# Side-chain substitutions in a nanobody against an Rhs family protein

The target, an Rhs family protein from Enterobacterales (possibly a single domain): MVQCNAPNGYKTGDVDPHGNLSPNANRASGHLNTKSDGFVQSHHPIQDAWAKKRINGYQRNSAPATLLKSSSGSPHAKISAAQRARRAMPSGWDTSLKQEFNTSYREMLDAGVPSGQAKKALSDAYKYFDGLRESNIGNPFFNI

The starting nanobody, numbered sequentially along the chain: EVQLVESGGGLVQAGGSLRLSCVASGITLSELWMAWYRQPPGNERDWVATIFRRLGLYADSVKGRFTVSRDNAKNTLYLQMNSLEPEDTATYYCWDDDYDIWGQGTLVTVSS

The two are predicted to dock like this:
Amino acid sequence: MVQCNAPNGYKTGDVDPHGNLSPNANRASGHLNTKSDGFVQSHHPIQDAWAKKRINGYQRNSAPATLLKSSSGSPHAKISAAQRARRAMPSGWDTSLKQEFNTSYREMLDAGVPSGQAKKALSDAYKYFDGLRESNIGNPFFNI
Amino acid sequence: EVQLVESGGGLVQAGGSLRLSCVASGITLSELWMAWYRQPPGNERDWVATIFRRLGLYADSVKGRFTVSRDNAKNTLYLQMNSLEPEDTATYYCWDDDYDIWGQGTLVTVSS
């Protein structure tokens, strides 16, 4: 896990519900990105925009996220670029939850996220989405 | 002492199937990320599949043909390999990066 300071005593590499890492939905730009510690941003291992579209019962602030460095060339920047590229492809949003897990795992590793952090983030994401299973009966995008 | 022991390899014709097993001792697999890798003759180890709970992740080269699974009661990891091709010939290893432990490997040879 990569360490930087964040609000609420969290550090780079922590994995917790998004709301705990970025308190409340009103996290204005620059929400306590401290000048002394560089920049970090909360990263959902399963992309928020995808999950909102495809998964019933999904809530951004309850979904697990991990803190990543967000400066140019950083893991967050690399993952964001990879996500933009694949979402720009034809049918780029027509992926299943299982595919999203597979792609997220590879994107985090390719971006230099330590494997322990990537696995913890995805383990927590799995537990969260598994808890939504009953709300997604018959959902063809829910296949974990 | 933590040990991983692979088995189930052998000679099989192209198009055939095999199921590999990896029995763990000294650790409990149920909450671990476990992986299968393979090493083709004269090449480096390549990632094949990873499992966490019911979630299986696969390399593009095996997606749709291989299935990773786990039997928690037997503390055993499986790799079901279907529609085997000569390019699948390799020594197959199970692995756990938390303990950084590899098994001894099991050889799979796929003939045309």

All structures and changes in binding here come from computation, not measurement.

## T50I+F52E+R54W

Is T50I+F52E+R54W an upgrade over the starting design? No, it is a predicted downgrade, and the starting design remains the baseline. In the binder's CDR2, Thr50 grazes target Tyr105, Phe52 rests against target Ser123 and Tyr126, and Arg54 lies near the like-charged target Arg133. The candidate cannot be placed reliably, so its contacts are unknown. Putting a carboxylate where a ring meets Tyr126 is one plausible cost.

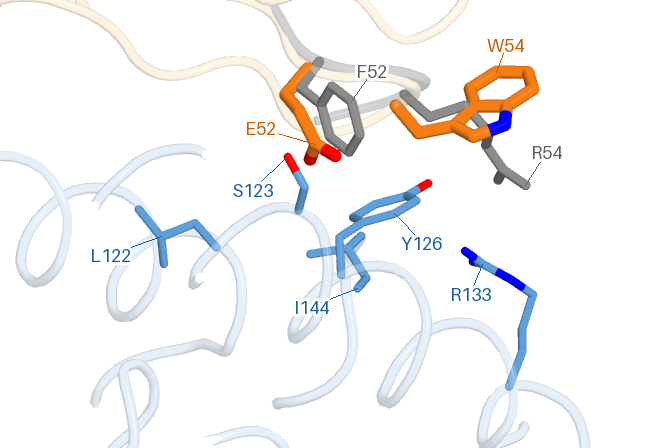
R54W and F52E laid onto the earlier pose near target Ser123, Tyr126 and Arg133, with old side chains gray, new ones orange and target residues blue. In every panel, a dashed line is a polar contact in that particular model; the text goes by what most predictions agree on, which may be fewer bonds.

## L32E+F52H+R54K

How does L32E+F52H+R54K compare with the baseline? It is predicted to bind better, and it becomes the new baseline. The binder's His52 keeps the phenylalanine's contacts with target Ser123 and Tyr126, while CDR1 position 32 has no lasting contact before or after. Lys54 brushes target Tyr126 and avoids the close approach to Arg133. That may relieve repulsion, although binder Lys63 now sits near target Arg106, another positive pair. No single substitution can take the credit.

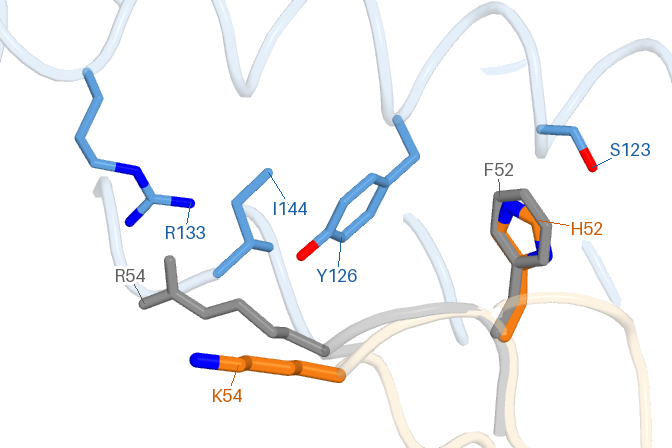
F52H and R54K beside target Ser123, Tyr126 and Arg133.

## T50R+K54T+Y58L

Is binding impaired by T50R+K54T+Y58L? Yes, severely in the prediction, so the baseline stands. The binder's Thr50 and Lys54 only skim target Tyr105 and Tyr126, respectively, and Tyr58 makes a backbone hydrogen bond to target Asn102. No dependable pose emerges for the candidate. A long, charged arginine may fit poorly beside Tyr105, but the other substitutions could also be responsible.

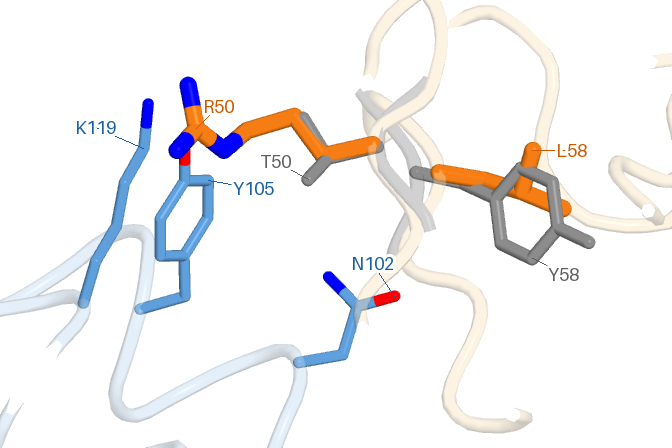
T50R and Y58L laid onto the earlier pose near target Asn102, Tyr105 and Lys119.

## E31L+H52F+K54R

Is complex formation favored or disfavored by E31L+H52F+K54R? Neither: predicted binding is about the same, and the baseline is kept. Binder position 31 makes no steady contact either way. Phe52 adds target Phe101 and Leu122 to the histidine's partners, and binder Trp33 gains target Tyr105. However, Arg54 is back near target Arg133, and the binder's framework Trp47 loses target Arg106. These gains and losses may cancel.

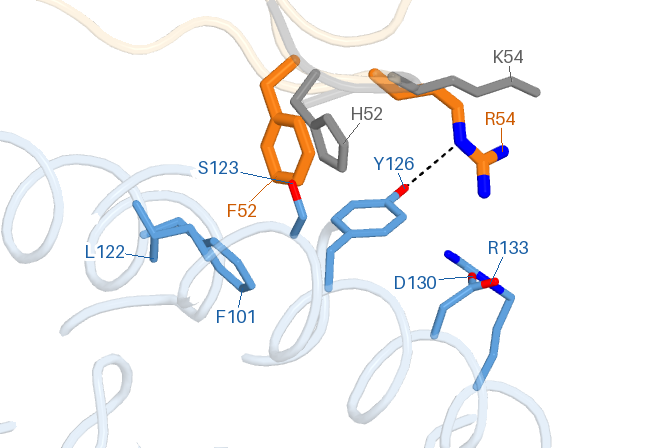
H52F and K54R with target Phe101, Leu122, Ser123, Tyr126 and Arg133.

## L57S+Y58E

In which direction does L57S+Y58E push binding? Sharply downward, by prediction, and the pair is dropped. The binder's Leu57 nestles against target Phe101, Asn102 and Tyr105, next to the backbone hydrogen bond from Tyr58 to Asn102. The candidate's placement is too uncertain to read. Small, polar serine would probably leave those aromatic rings poorly covered, though its effect cannot be separated from the glutamate's.

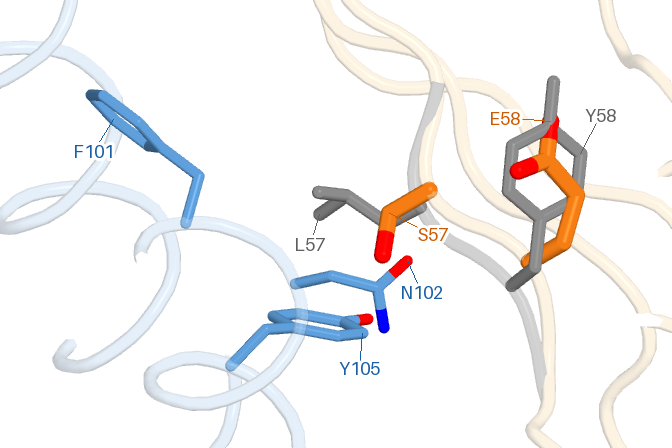
L57S and Y58E laid onto the earlier pose beside target Phe101, Asn102 and Tyr105.

## R53I+G56S+D97Y

Does R53I+G56S+D97Y improve on the baseline? No, it is a large predicted downgrade and is set aside. In the baseline binder, Arg53 leans on target Tyr126, Gly56 lightly touches target Asn102, and CDR3's Asp97 forms a salt bridge with target Lys119. The candidate has no trustworthy pose. Tyrosine cannot supply the negative charge for that bridge, which is one possible cause among three.

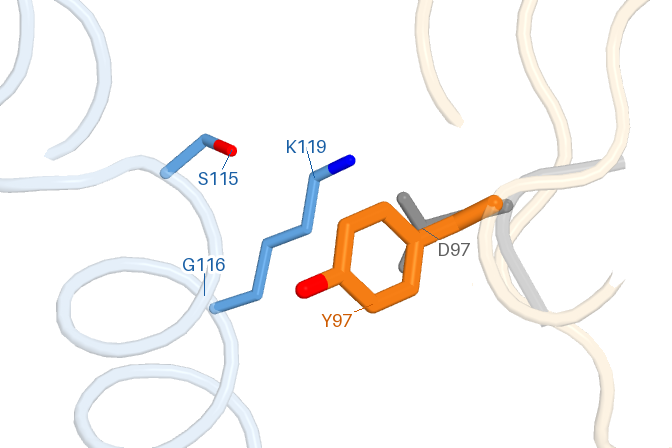
D97Y laid onto the earlier pose near target Ser115, Gly116 and Lys119.

## H52L

How does H52L fare against the baseline? It is expected to outperform it, and it is carried forward. The binder's Leu52 keeps the histidine's contacts with target Ser123 and Tyr126 and also reaches Leu122. Nearby, binder Glu32 gains a hydrogen bond to target Ser123, Trp33 meets target Tyr105, and Leu55 meets target Ile144.

This time the gain belongs to one substitution. Leucine has no polar atoms that need partners when buried, and it seems to suit this largely nonpolar patch while letting its neighbors settle against the target.

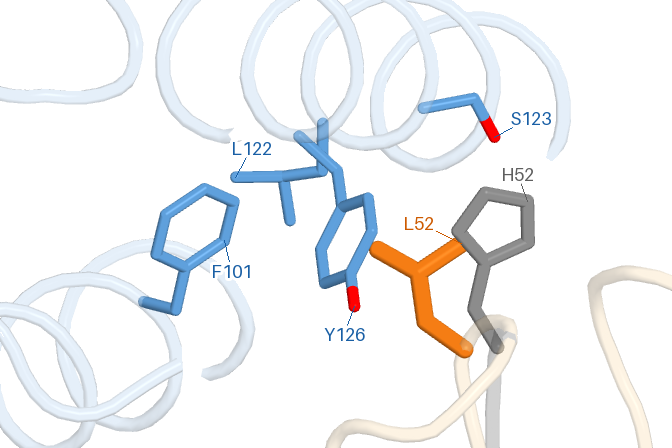
H52L among target Phe101, Leu122, Ser123 and Tyr126.

## R53L+K54G

Does R53L+K54G impair binding? Yes, the predicted loss is large, and the baseline holds. The binder's Leu53 still lies against target Tyr126, as the arginine does, and Gly54 gives up only a slight touch on that ring. Such small contact changes do not explain the drop. Losing two positive charges, or loosening CDR2 with a glycine, might contribute.

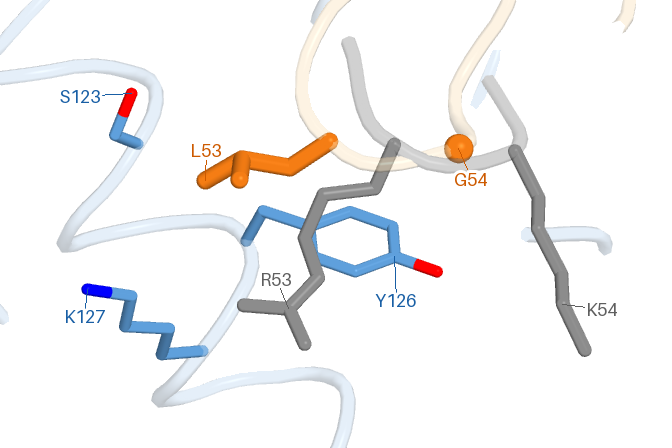
R53L and K54G near target Ser123, Tyr126 and Lys127.

## Y58F

Does Y58F favor or disfavor the complex? Neither, as modelled binding is essentially unchanged, so the baseline keeps Tyr58. The binder's hydrogen bond to target Asn102 comes from the backbone and survives with phenylalanine. The tyrosine hydroxyl appears dispensable, though this says nothing about doing without the ring.

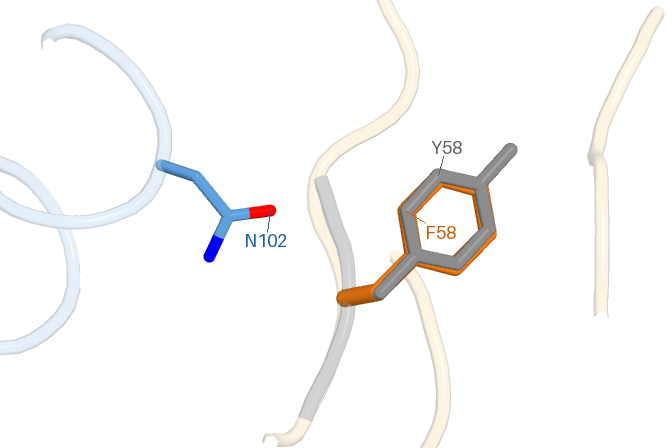
Y58F beside target Asn102.

## W95E+D98K

Which way does W95E+D98K move binding? Strongly upward in the prediction, making this candidate the baseline. In the binder's CDR3, Trp95 lies against target Lys119, whereas Glu95 has no steady contact. Binder position 98 has none as either aspartate or lysine, and Leu52 loses its contact with target Ser123.

The contacts do not account for the gain. Glutamate may offer a friendlier charge in the vicinity of Lys119, or the pair may change how CDR3 sits.

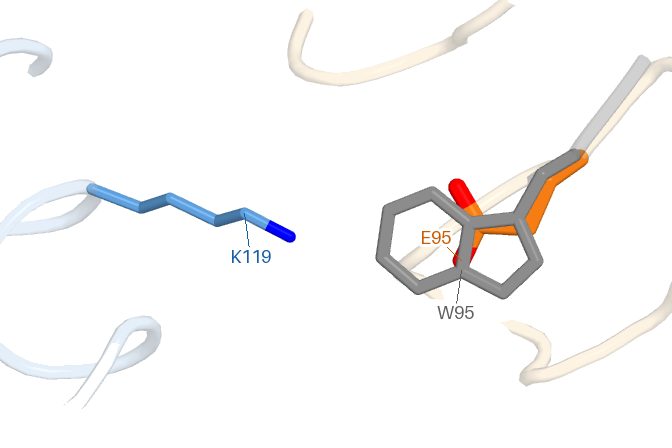
W95E near target Lys119.

## Y99E

Is Y99E an upgrade? No, it is a steep predicted downgrade and is not kept. Neither residue at this CDR3 position holds a contact with the target, and the only contact change is that binder Leu52 regains target Ser123. The cause is therefore unclear. The tyrosine may support the loop's shape, or an extra negative charge may be unwelcome here.

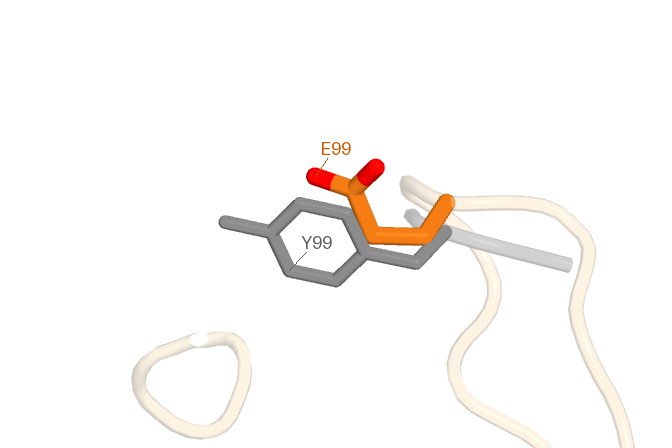
Y99E, with no target residue close enough to be drawn.

## R53Y+G56S+L57I

How does R53Y+G56S+L57I measure up? It is predicted to fall far short of the baseline, which stays. The binder's Tyr53 retains the contact with target Tyr126, and position 56 trades a light touch on target Asn102 for one on target Lys98. Ile57 keeps target Asn102 and Tyr105 but loses Phe101. Binder Leu52 also loses Phe101, and Leu55 loses target Ile144. Together, the substitutions seem to loosen CDR2's fit over the hydrophobic surface.

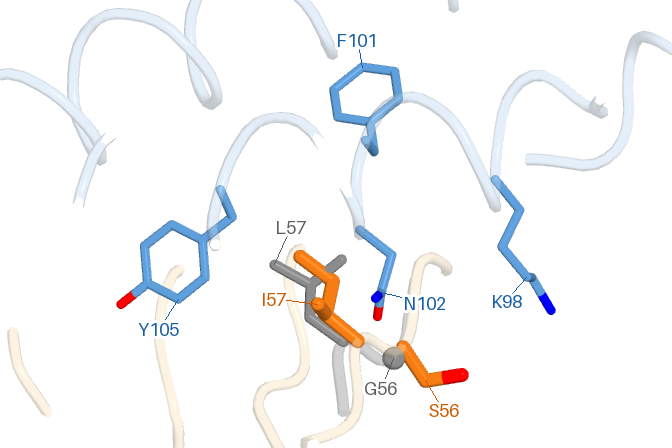
L57I and G56S near target Lys98, Phe101, Asn102 and Tyr105.

## L52I+Y58N+D97T

Is binding harmed by L52I+Y58N+D97T? Yes, heavily by prediction, so the baseline is unchanged. The binder's Ile52 holds target Tyr126 but loses Phe101 and Leu122, perhaps because isoleucine branches closer to the backbone than leucine. Thr97 still touches target Lys119, with a hydrogen bond replacing the salt bridge. Binder Glu95 now bridges to that lysine, and Asn58 makes backbone hydrogen bonds to target Arg106 as well as Asn102. These new polar contacts apparently cannot offset the losses.

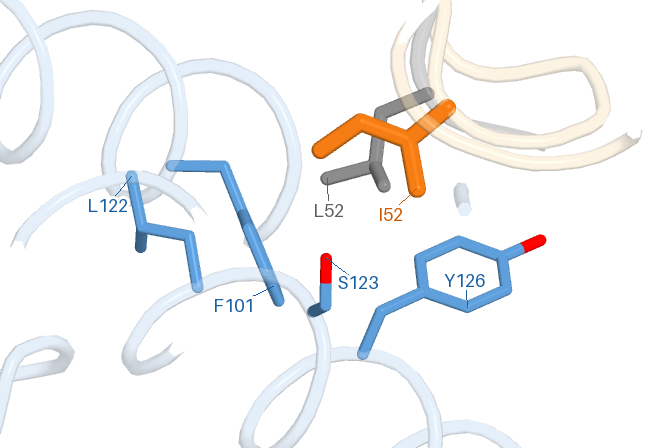
L52I among target Phe101, Leu122, Ser123 and Tyr126.

## E32D+L52N

Is the complex favored or disfavored by E32D+L52N? It is predicted to be strongly disfavored, and the pair is discarded. The binder's shorter Asp32 loses the hydrogen bond to target Ser123. Asn52 bonds to that serine instead, but gives up leucine's contacts with target Phe101, Leu122 and Tyr126. Binder Trp33 gains Ser123 and loses target Tyr105, while Leu55 loses target Lys98 and Ile144. A hydrogen bond looks like poor compensation for so much nonpolar contact.

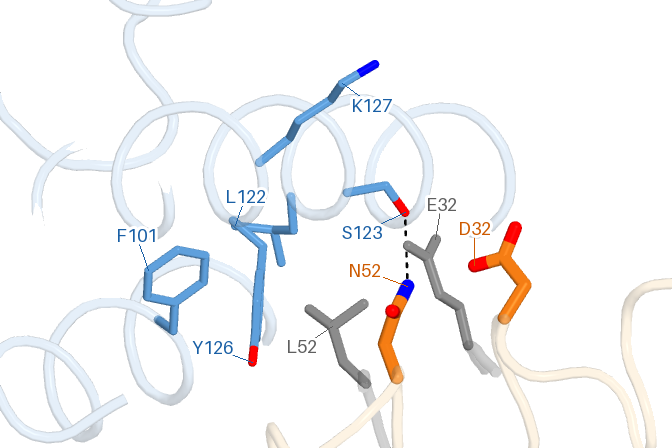
L52N and E32D near target Phe101, Leu122, Ser123 and Tyr126.

## K54D+E95W

Where does K54D+E95W take binding? Far downward, as computed, and the baseline remains. The binder's Asp54 skims target Tyr126 just as the lysine does, and the restored Trp95 only brushes target Lys119. The contacts offer little explanation. The result fits a preference for Glu95, but the charge reversal at position 54 could equally be the cause.

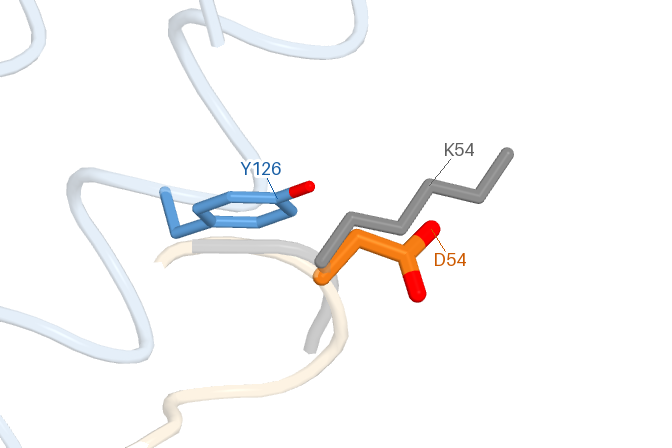
K54D beside target Tyr126.

## K54S+L55I+Y58N

Is K54S+L55I+Y58N a step up from the baseline? No, it is a large predicted step down and is left behind. The binder's Ser54 grazes target Lys98 and Ile144 as well as Tyr126. Ile55 keeps target Phe101, Tyr126 and Ile144 but loses leucine's contact with target Lys98. Asn58 has only a faint contact with target Asn102 in place of the backbone hydrogen bond. CDR2 may be sitting less snugly.

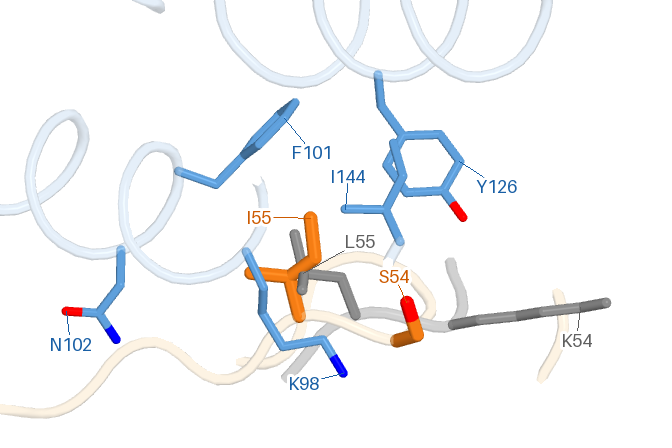
L55I and K54S near target Lys98, Phe101, Tyr126 and Ile144.

## E32M+L55D

How does E32M+L55D compare with the baseline? It is expected to bind far worse and is not adopted. The binder's Glu32 hydrogen-bonds to target Ser123, and Leu55 sits among target Lys98, Phe101, Tyr126 and Ile144. The candidate cannot be positioned with confidence. Methionine is a poor hydrogen-bond partner, and aspartate would bring a charge into mostly hydrophobic surroundings, so either could hurt.

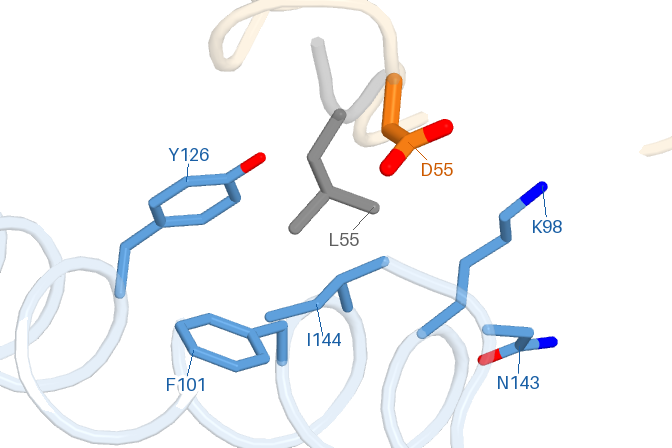
L55D laid onto the earlier pose near target Lys98, Phe101, Tyr126 and Ile144.

## What this target wants from a binder

The best design carries L32E+F52L+R54K+W95E+D98K. It has a confidently modelled interface and is predicted to bind far better than the starting nanobody.

Its sequence: EVQLVESGGGLVQAGGSLRLSCVASGITLSEEWMAWYRQPPGNERDWVATILRKLGLYADSVKGRFTVSRDNAKNTLYLQMNSLEPEDTATYYCEDDKYDIWGQGTLVTVSS

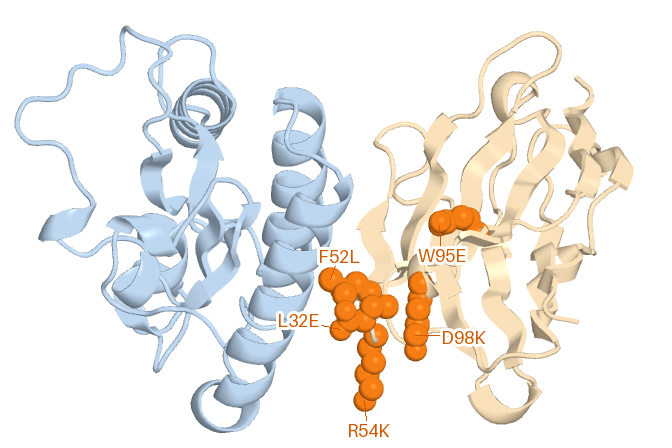
The final complex, with the target pale blue, the binder pale orange and side chains that differ from the start as orange spheres.

The predictions favor nonpolar cover for the target's mostly helical patch of Phe101, Tyr105, Leu122 and Tyr126, with loop residue Ile144 alongside. Binder Leu52, Leu55 and Leu57 supply it, together with Trp33 and framework Trp47, while Arg53 rests on Tyr126. Only at position 52 is leucine's advantage isolated, and there it is over histidine.

Around this patch, the favored design has acidic side chains facing the target's basic ones: binder Asp97 pairs with Lys119, and Asp60 with Arg106. Binder Glu32 and Trp33 hydrogen-bond to target Ser123. Position 58 bonds to target Asn102 through its backbone and accepts tyrosine or phenylalanine. The predictions also favor binder Glu95 and Lys98 as a pair, and Tyr99 over glutamate, although none of these holds a steady contact.

They lean against polar or charged residues, and even isoleucine, in place of the three leucines, and against giving up Arg53, Asp97 or the positive charge at position 54. Those warnings come from combined substitutions, so each is tentative.